Designing a minibinder against CcmA

The target is the integral membrane protein CcmA from Desulfosporosinus.

Target sequence: MNNHDVRIMGESSLSGGVYGKVKIMGSVWAQDDLEAEKIRVFGTAEFRSLKAGELKVAGTARFEGSLNVRMLDITGSVDALETIKAHEIKLYGSLTAKKEVIAEKFLAKGTFELSSLNANDVRIELADTCRVEEIGAENVKVGPISMFNLAFFGSSHKKSLRAGIIEADNIELSNTAAQTVKGIQVIIGPCCEIGTVEYQDSLKVHPGSTVKNPLKIK

Starting binder: MYTPEELKTIDTMKDRLKQSPNYNSEEVKEFLRRLDELREEGPGEEELFELLEEVEDYIDENS

This is the structural model for those sequences.
């Protein structure tokens, strides 16, 4: 098997092809598409398209092409111009994606700006403002970060999810502004402003939240 | 000393450690102390790489 392990420091380019483990400190740009077992980015990296088992970004990574990984762990910053496909995405830092983000599991504790998110399970623990035009899923849960006292550092910054359409089987929202929510079982928790909710089985709305147009669908 | 980019990565990894479920553990406190010491002393990129890898490995094992 082709197990080219590479450890890069300083400023360098990286040839396209197939690698084993790639560790990047410093500044790297890929000359062509890459495939790897695992990539760790502690510095700054620019990629074309990437296929990998694992990608961990503690620094900054930018993708001009598509990103296809089993596991994407973002502690730093990722900017993607094309489609992201993963089995699991864990976002603790920042993610901006121009095209579709497709996953089985999407966990966000950082901030994001997305066009389209499709996953089986979406969990957003709000630590900052997040934006997405469309979410499609089986399960969506949005709430404030459960790590307790982050606000006691004096931040008065309002933390919310701003969405166009959220569609899933089971939906539980808080601190969310959305135009349309469509689900089977829908719970609108505190601090939400929703235009339309279409629901099949149940809708619960917290007294402090607003749903302009609740519609039961058979 | 370390570049602004390297300093940012150190700070980012400290934030990730503080978000871990066992943030009060002696292990996390020790990593935070080592990151702070390394940040101030700036012994070199090799030492930074090694510590960041240790931290990331710890996070993986305890997430």
């Amino acid at each position: 098997m082709n197990n080219h392990d590479v450890r890069i420091m300083g400023e360098s380019s990286l040839s396209g092809g197939v690698y084993g483990k790639v560790k990047i400190m410093g500044s790297v740009w890929a000359q062509d598409d890459l495939e790897a077992e695992k990539i760790r980015v502690f510095g700054t990296a620019e990629f074309r398209s990437l296929k990998a088992g694992e990608l961990k970004v503690a620094g900054t990574a930018r993708f001009e092409g598509s990103l296809n990984v089993r596991m994407l762990d973002i502690t730093g910053s990722v900017d993607a111009l094309e489609t992201i496909k993963a089995h699991e995405i864990k976002l603790y830092g920042s993610l901006t994606a121009k095209k579709e983000v497709i996953a089985e599991k999407f966990l966000a504790k950082g901030t994001f700006e997305l066009s389209s998110l499709n996953a089986n399970d979406v969990r957003i623990e709000l630590a900052d403002t997040c934006r997405v035009e469309e979410i499609g899923a089986e399960n969506v849960k949005v709430g404030p970060i459960s790590m307790f006292n982050l606000a006691f550092f004096g931040s008065s910054h309002k933390k919310s999810l701003r969405a166009g359409i959220i569609e899933a089987d089971n939906i539980e929202l808080s601190n969310t502004a959305a135009q349309t929510v469509k689900g089977i079982q829908v719970i609108i928790g505190p601090c939400c402003e929703i235009g339309t909710v279409e629901y099949q089985d149940s809708l619960k709305v917290h007294p402090g939240s607003t749903v302009k147009n609740p519609l039961k669908i058979k | 000393m370390y570049t602004p980019e390297e300093l940012k990565t150190i700070d980012t990894m400290k934030d990730r450690l503080k978000q871990s479920p066992n943030y009060n553990s002696e292990e996390v406190k020790e990593f935070l102390r080592r990151l702070d010491e390394l940040r101030e002393e700036g012994p070199g990129e090799e030492e930074l790489f090694e510590l960041l890898e240790e931290v990331e490995d710890y996070i993986d094992e305890n997430s």

All structures and binding outcomes here are computed predictions, not laboratory measurements.

Mutant 1. Is there any binding penalty from Q to W at position 19 and F to W at position 49 of the starting binder, our first template?

Result: Yes, a penalty is predicted. Binder W19 reaches target Y92, N149 and F153, while binder W49 trades target M9 for K23. The contacts do not explain the loss, and the template stays.

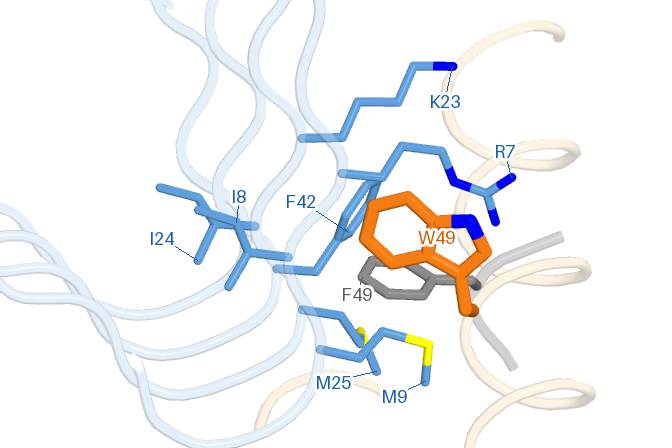
F to W at position 49, with the old side chain gray, the new one orange and target residues including K23, M25 and F42 blue. In every panel, a dashed line is a polar contact in that particular model; a bond that most other predictions lack is treated as absent in the text.

Mutant 2. Do T to W at position 9 and E to Y at position 46 compromise binding?

Result: Yes, modelled binding is compromised. Binder position 9 loses its hydrogen bond to the backbone of target F42, and position 46 its salt bridge to target R7. The binder shifts, perhaps to accommodate tryptophan's bulk.

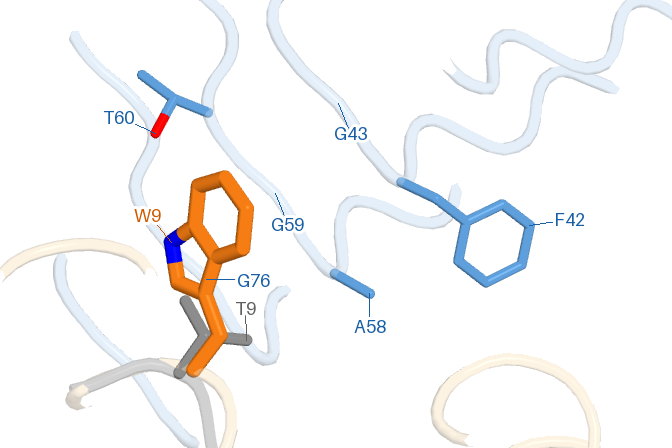
T to W at position 9, near target F42, A58, G59 and T60.

Mutant 3. True or false: would F to E at position 49 and S to Y at position 63 boost affinity?

Result: False; predicted affinity stays about level, and the template stands. Binder E49 still touches target M9, M25 and F42 and forms a salt bridge with target R7, which may offset the missing ring. Binder Y63 finds no lasting partner.

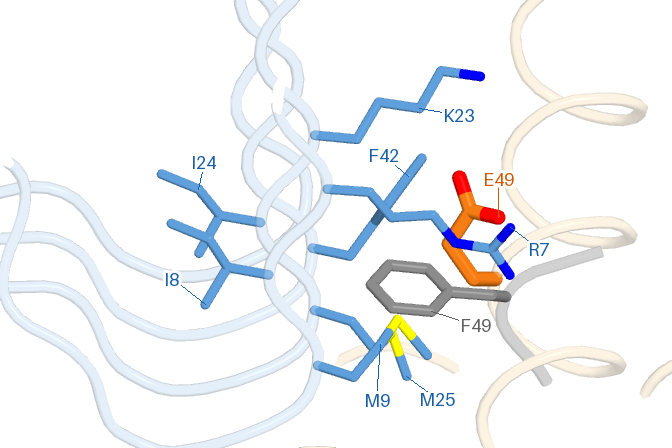
F to E at position 49, near target R7, M9, M25 and F42.

Mutant 4. Is binding worse or better with E to Y at position 46 and L to V at position 52?

Result: Worse, by prediction. Binder Y46 rests against target M9 instead of pairing with target R7, and the shorter V52 keeps target F42 but loses M25. The pose moves, and either substitution could be responsible.

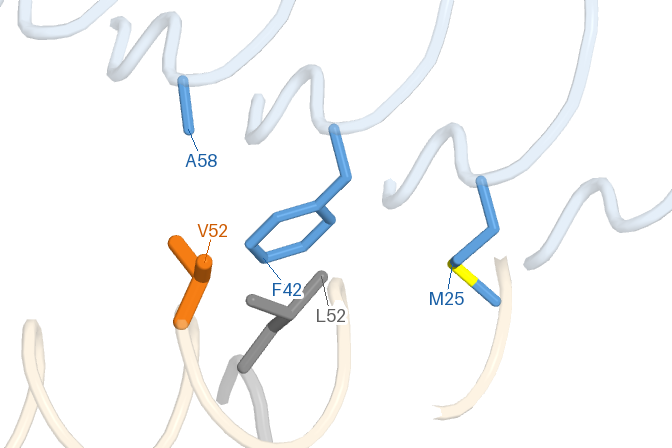
L to V at position 52, near target M25, F42 and A58.

Mutant 5. True or false: do R to N at position 16 and Q to D at position 19 strengthen binding?

Result: False; computed binding gets far weaker. Binder R16 pairs with target D73, hydrogen bonds to target T75 and lies against target Y92. Short, neutral asparagine bonds only to the backbone of target A58 in a shifted pose. Binder Q19 makes little contact to begin with, so losing arginine is the likelier cause.

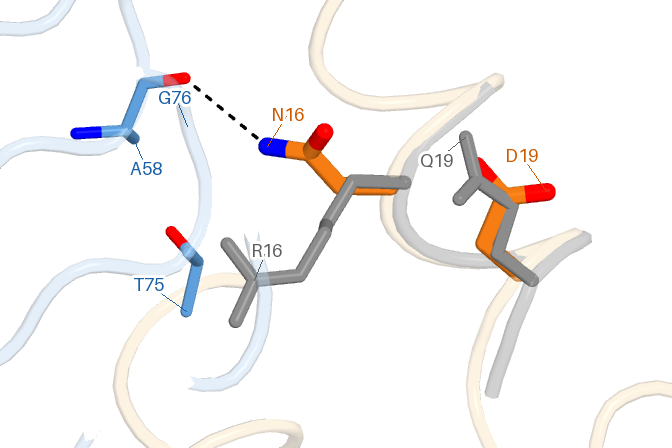
R to N at position 16 and Q to D at position 19, with target A58, T75 and G76.

Mutant 6. Any binding penalty from E to Q at position 56 and D to Q at position 60?

Result: Yes, a large predicted penalty. Salt bridges to target R40 and K56 become hydrogen bonds, suggesting that this basic patch prefers acids. The binder also moves, and its R16 loses the bonds to target D73 and T75.

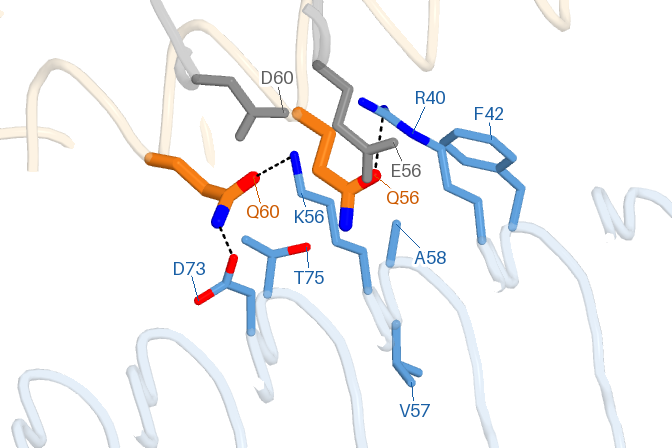
E to Q at position 56 and D to Q at position 60, near target R40, K56 and D73.

Mutant 7. Do D to F at position 15 and F to A at position 49 compromise binding?

Result: No, they strengthen predicted binding, and this mutant becomes the template. Binder D15 has no stable contact, whereas F15 nestles against target K109, I145, N149 and F152, plausibly burying nonpolar surface. Binder A49 retains target M25 and F42. The pose shifts, bringing binder T12 onto target Y92, and neither substitution can be credited alone.

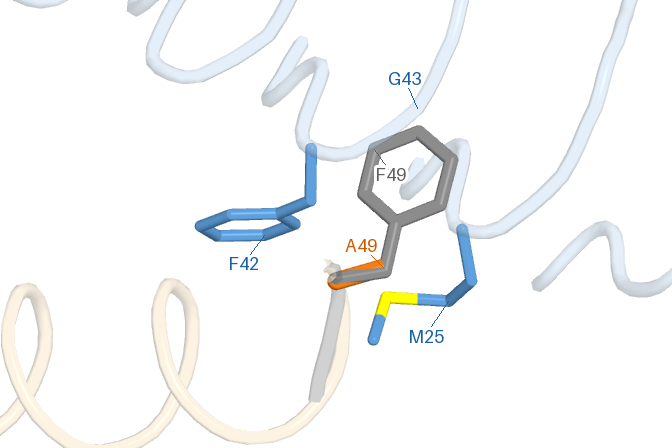
F to A at position 49, near target M25, F42 and G43.

Mutant 8. True or false: would T to S at position 12 and L to V at position 52 boost affinity?

Result: False; expected affinity goes down. Lacking threonine's methyl group, binder S12 keeps target T75 but loses Y92, while position 52 moves from target A58 to F42. In the altered pose, binder F15 leaves target K109 and I145, which may add to the cost.

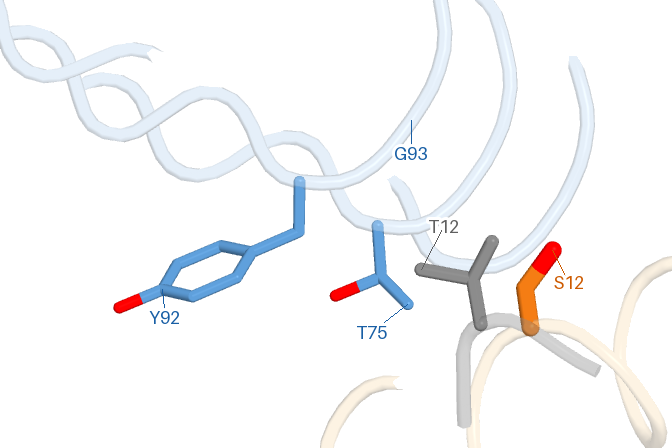
T to S at position 12, near target T75, Y92 and G93.

Mutant 9. Is binding worse or better with K to D at position 8 and R to I at position 16?

Result: Far worse by prediction, with no reliable bound structure. The template's K8 and R16 form salt bridges with target D128 and D73, respectively, and neither replacement offers the positive charge those pairs need.

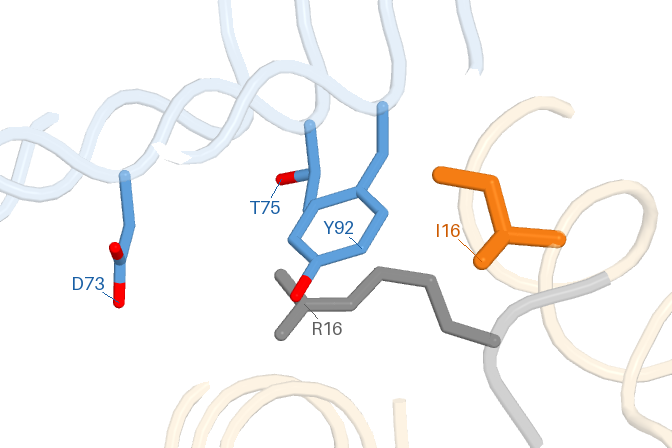
R to I at position 16, with target D73, T75 and Y92.

Mutant 10. True or false: do F to Y at position 15 and E to R at position 50 strengthen binding?

Result: False; modelled binding is essentially unchanged, so the template stays. Binder Y15 gives up target K109 and I145 but hydrogen bonds to target N149 and touches target F152 and F153, apparently an even trade. Binder position 50 remains peripheral.

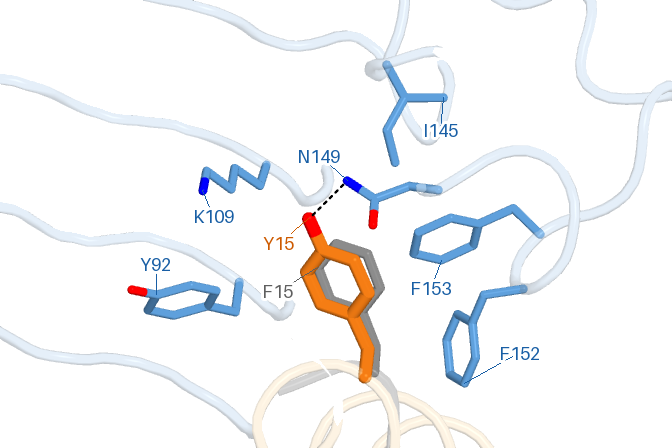
F to Y at position 15, near target N149, F152 and F153.

Mutant 11. Any binding penalty from F to S at position 15 and R to T at position 16?

Result: Yes, a severe one is predicted, and the binder cannot be placed with confidence. Two small polar side chains probably cannot replace the ring against target F152 and the charge beside target D73.

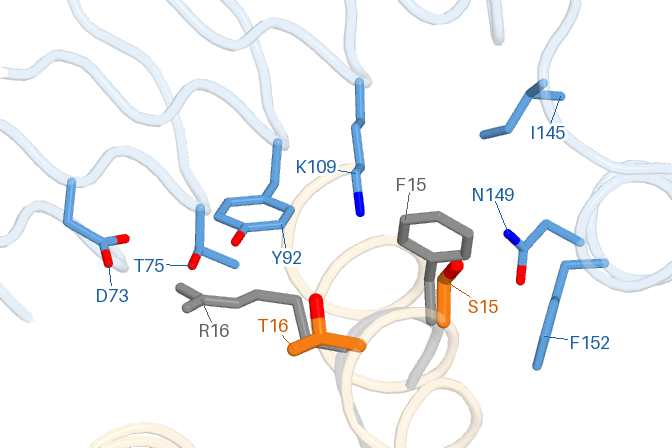
F to S at position 15 and R to T at position 16, overlaid on the template's pose with target D73, Y92 and F152.

Mutant 12. Do R to Q at position 16 and A to I at position 49 compromise binding?

Result: Yes, computed binding suffers greatly. Binder Q16 hydrogen bonds to the backbones of target T75 and Y92, but the salt bridge to target D73 is gone and the pose changes. Binder I49 adds contact with target R7 and M9 without rescuing the mutant.

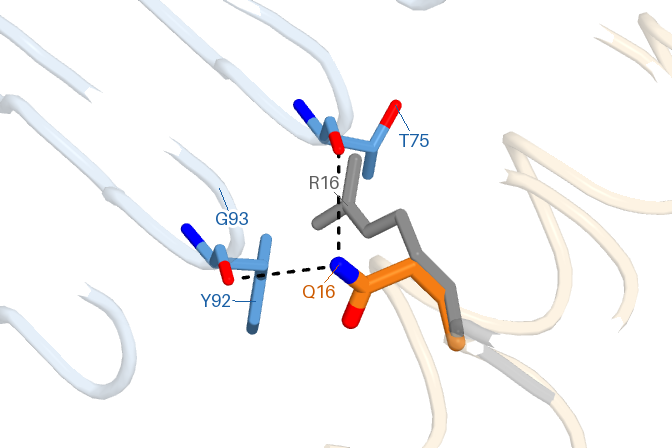
R to Q at position 16, near target T75, Y92 and G93.

Mutant 13. True or false: would T to M at position 12 and E to Y at position 53 boost affinity?

Result: False; predicted affinity falls sharply. Binder Y53 gains a hydrogen bond to the backbone of target I24 but forfeits salt bridges to target R7 and K23. Binder M12 extends to target F152 and F153, possibly crowding binder F15, which loses target K109 and I145.

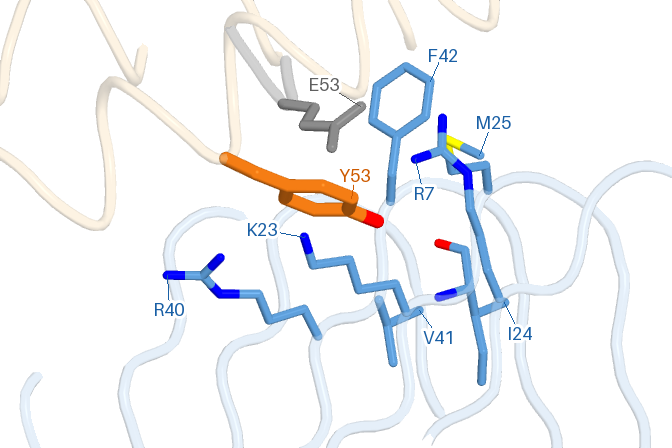
E to Y at position 53, near target R7, K23, I24 and F42.

Mutant 14. Is binding worse or better with E to Y at position 5 and R to E at position 16?

Result: Much worse in the prediction, and no trustworthy pose emerges. In the template's arrangement, binder E16 would face target D73, probably repelling it. The hydrogen bond from binder E5 to target S77 may also be lost.

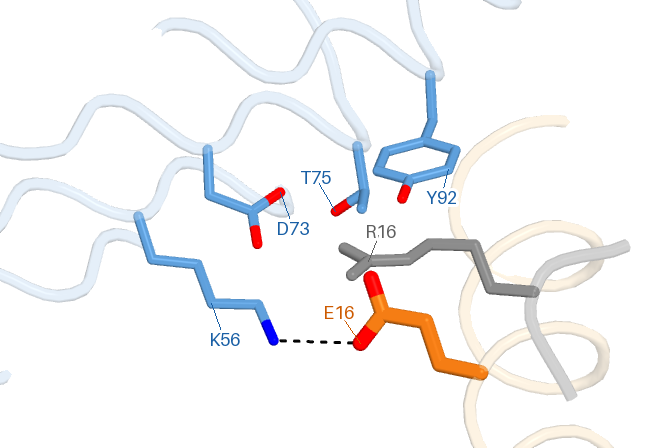
R to E at position 16, with target D73, T75 and Y92.

Mutant 15. True or false: do R to Y at position 16 and E to Y at position 50 strengthen binding?

Result: False; modelled binding is far weaker and the pose uncertain. Binder E50 only grazes the target, so suspicion falls on position 16, where tyrosine offers size but no charge for target D73.

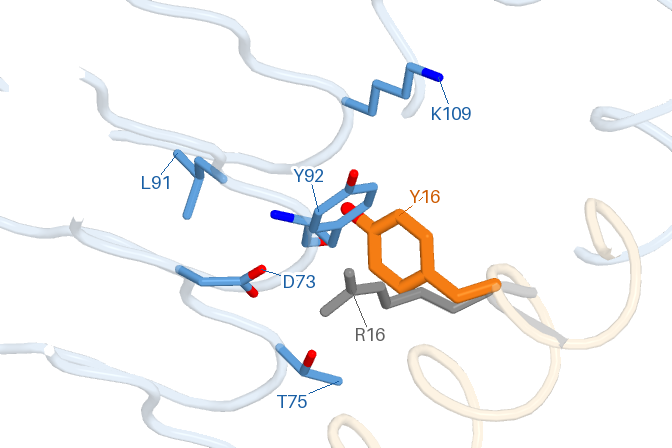
R to Y at position 16, overlaid on the template's pose with target D73, T75 and Y92.

Mutant 16. Any binding penalty from F to I at position 15 and L to S at position 52?

Result: Yes, a heavy computed penalty, with no dependable placement. Branched isoleucine may fit poorly where a flat ring meets target F152, and serine removes most of the nonpolar side chain facing target A58.

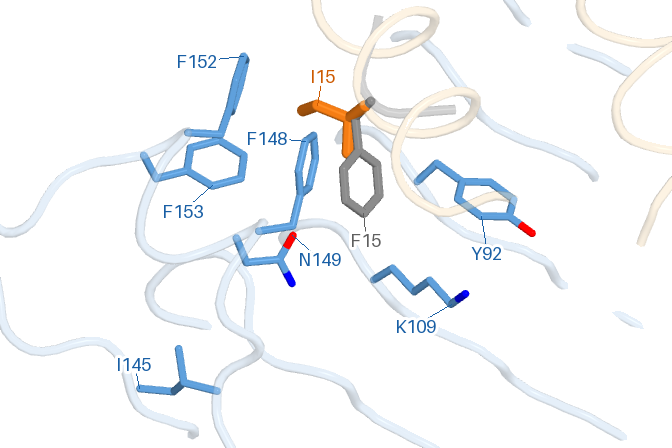
F to I at position 15, with target I145, N149 and F152.

Mutant 17. Do K to H at position 8 and D to Y at position 57 compromise binding?

Result: Yes, predicted binding drops steeply. Binder positions 8 and 57 lose their salt bridges to target D128 and R40, respectively. Neither new ring finds a substantial contact, suggesting that at least one of those charge pairs matters.

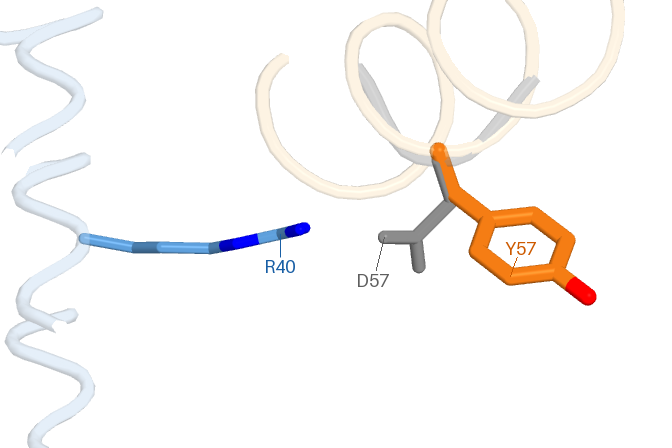
D to Y at position 57, with target R40.

Mutant 18. True or false: would K to M at position 14 and E to M at position 50 boost affinity?

Result: True, expected affinity goes up, and both substitutions enter the template. Binder M14 only brushes target F152, and binder M50 target M25, much like their predecessors. Binder L52 gains target F42, but the contacts leave the improvement largely unexplained.

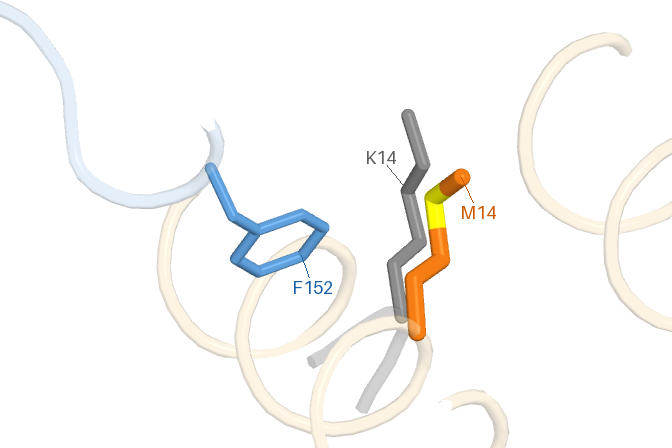
K to M at position 14, near target F152.

The best design is mutant 18, predicted to bind far better than the start, with a confidently modelled interface. It carries K to M at position 14, D to F at position 15, F to A at position 49 and E to M at position 50.

Final binder: MYTPEELKTIDTMMFRLKQSPNYNSEEVKEFLRRLDELREEGPGEEELAMLLEEVEDYIDENS

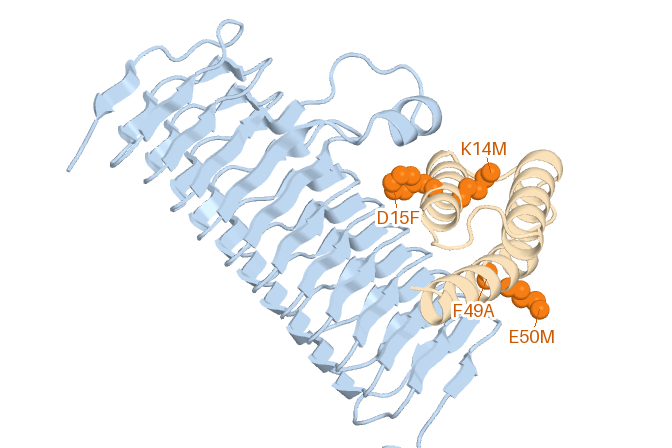
The final complex, with the target pale blue, the binder pale orange and side chains that differ from the start as orange spheres.

On the binder's first helix, the predictions favor arginine at position 16, facing target D73, T75 and Y92. Every mutant replacing it fares far worse, though each carries a second substitution. They also favor phenylalanine or tyrosine at position 15, against target N149, F152 and F153, and keeping binder K8 and T12.

On the third helix, they favor acids at positions 53, 56, 57 and 60, opposite target R7, K23, R40 and K56, with leucine at position 52 against target F42 and A58. Binder position 49 needs no large side chain, and methionines suit peripheral positions 14 and 50 as a pair. The predictions argue against neutralizing these salt bridges, shortening binder L52, or assuming that bulkier side chains bring tighter binding.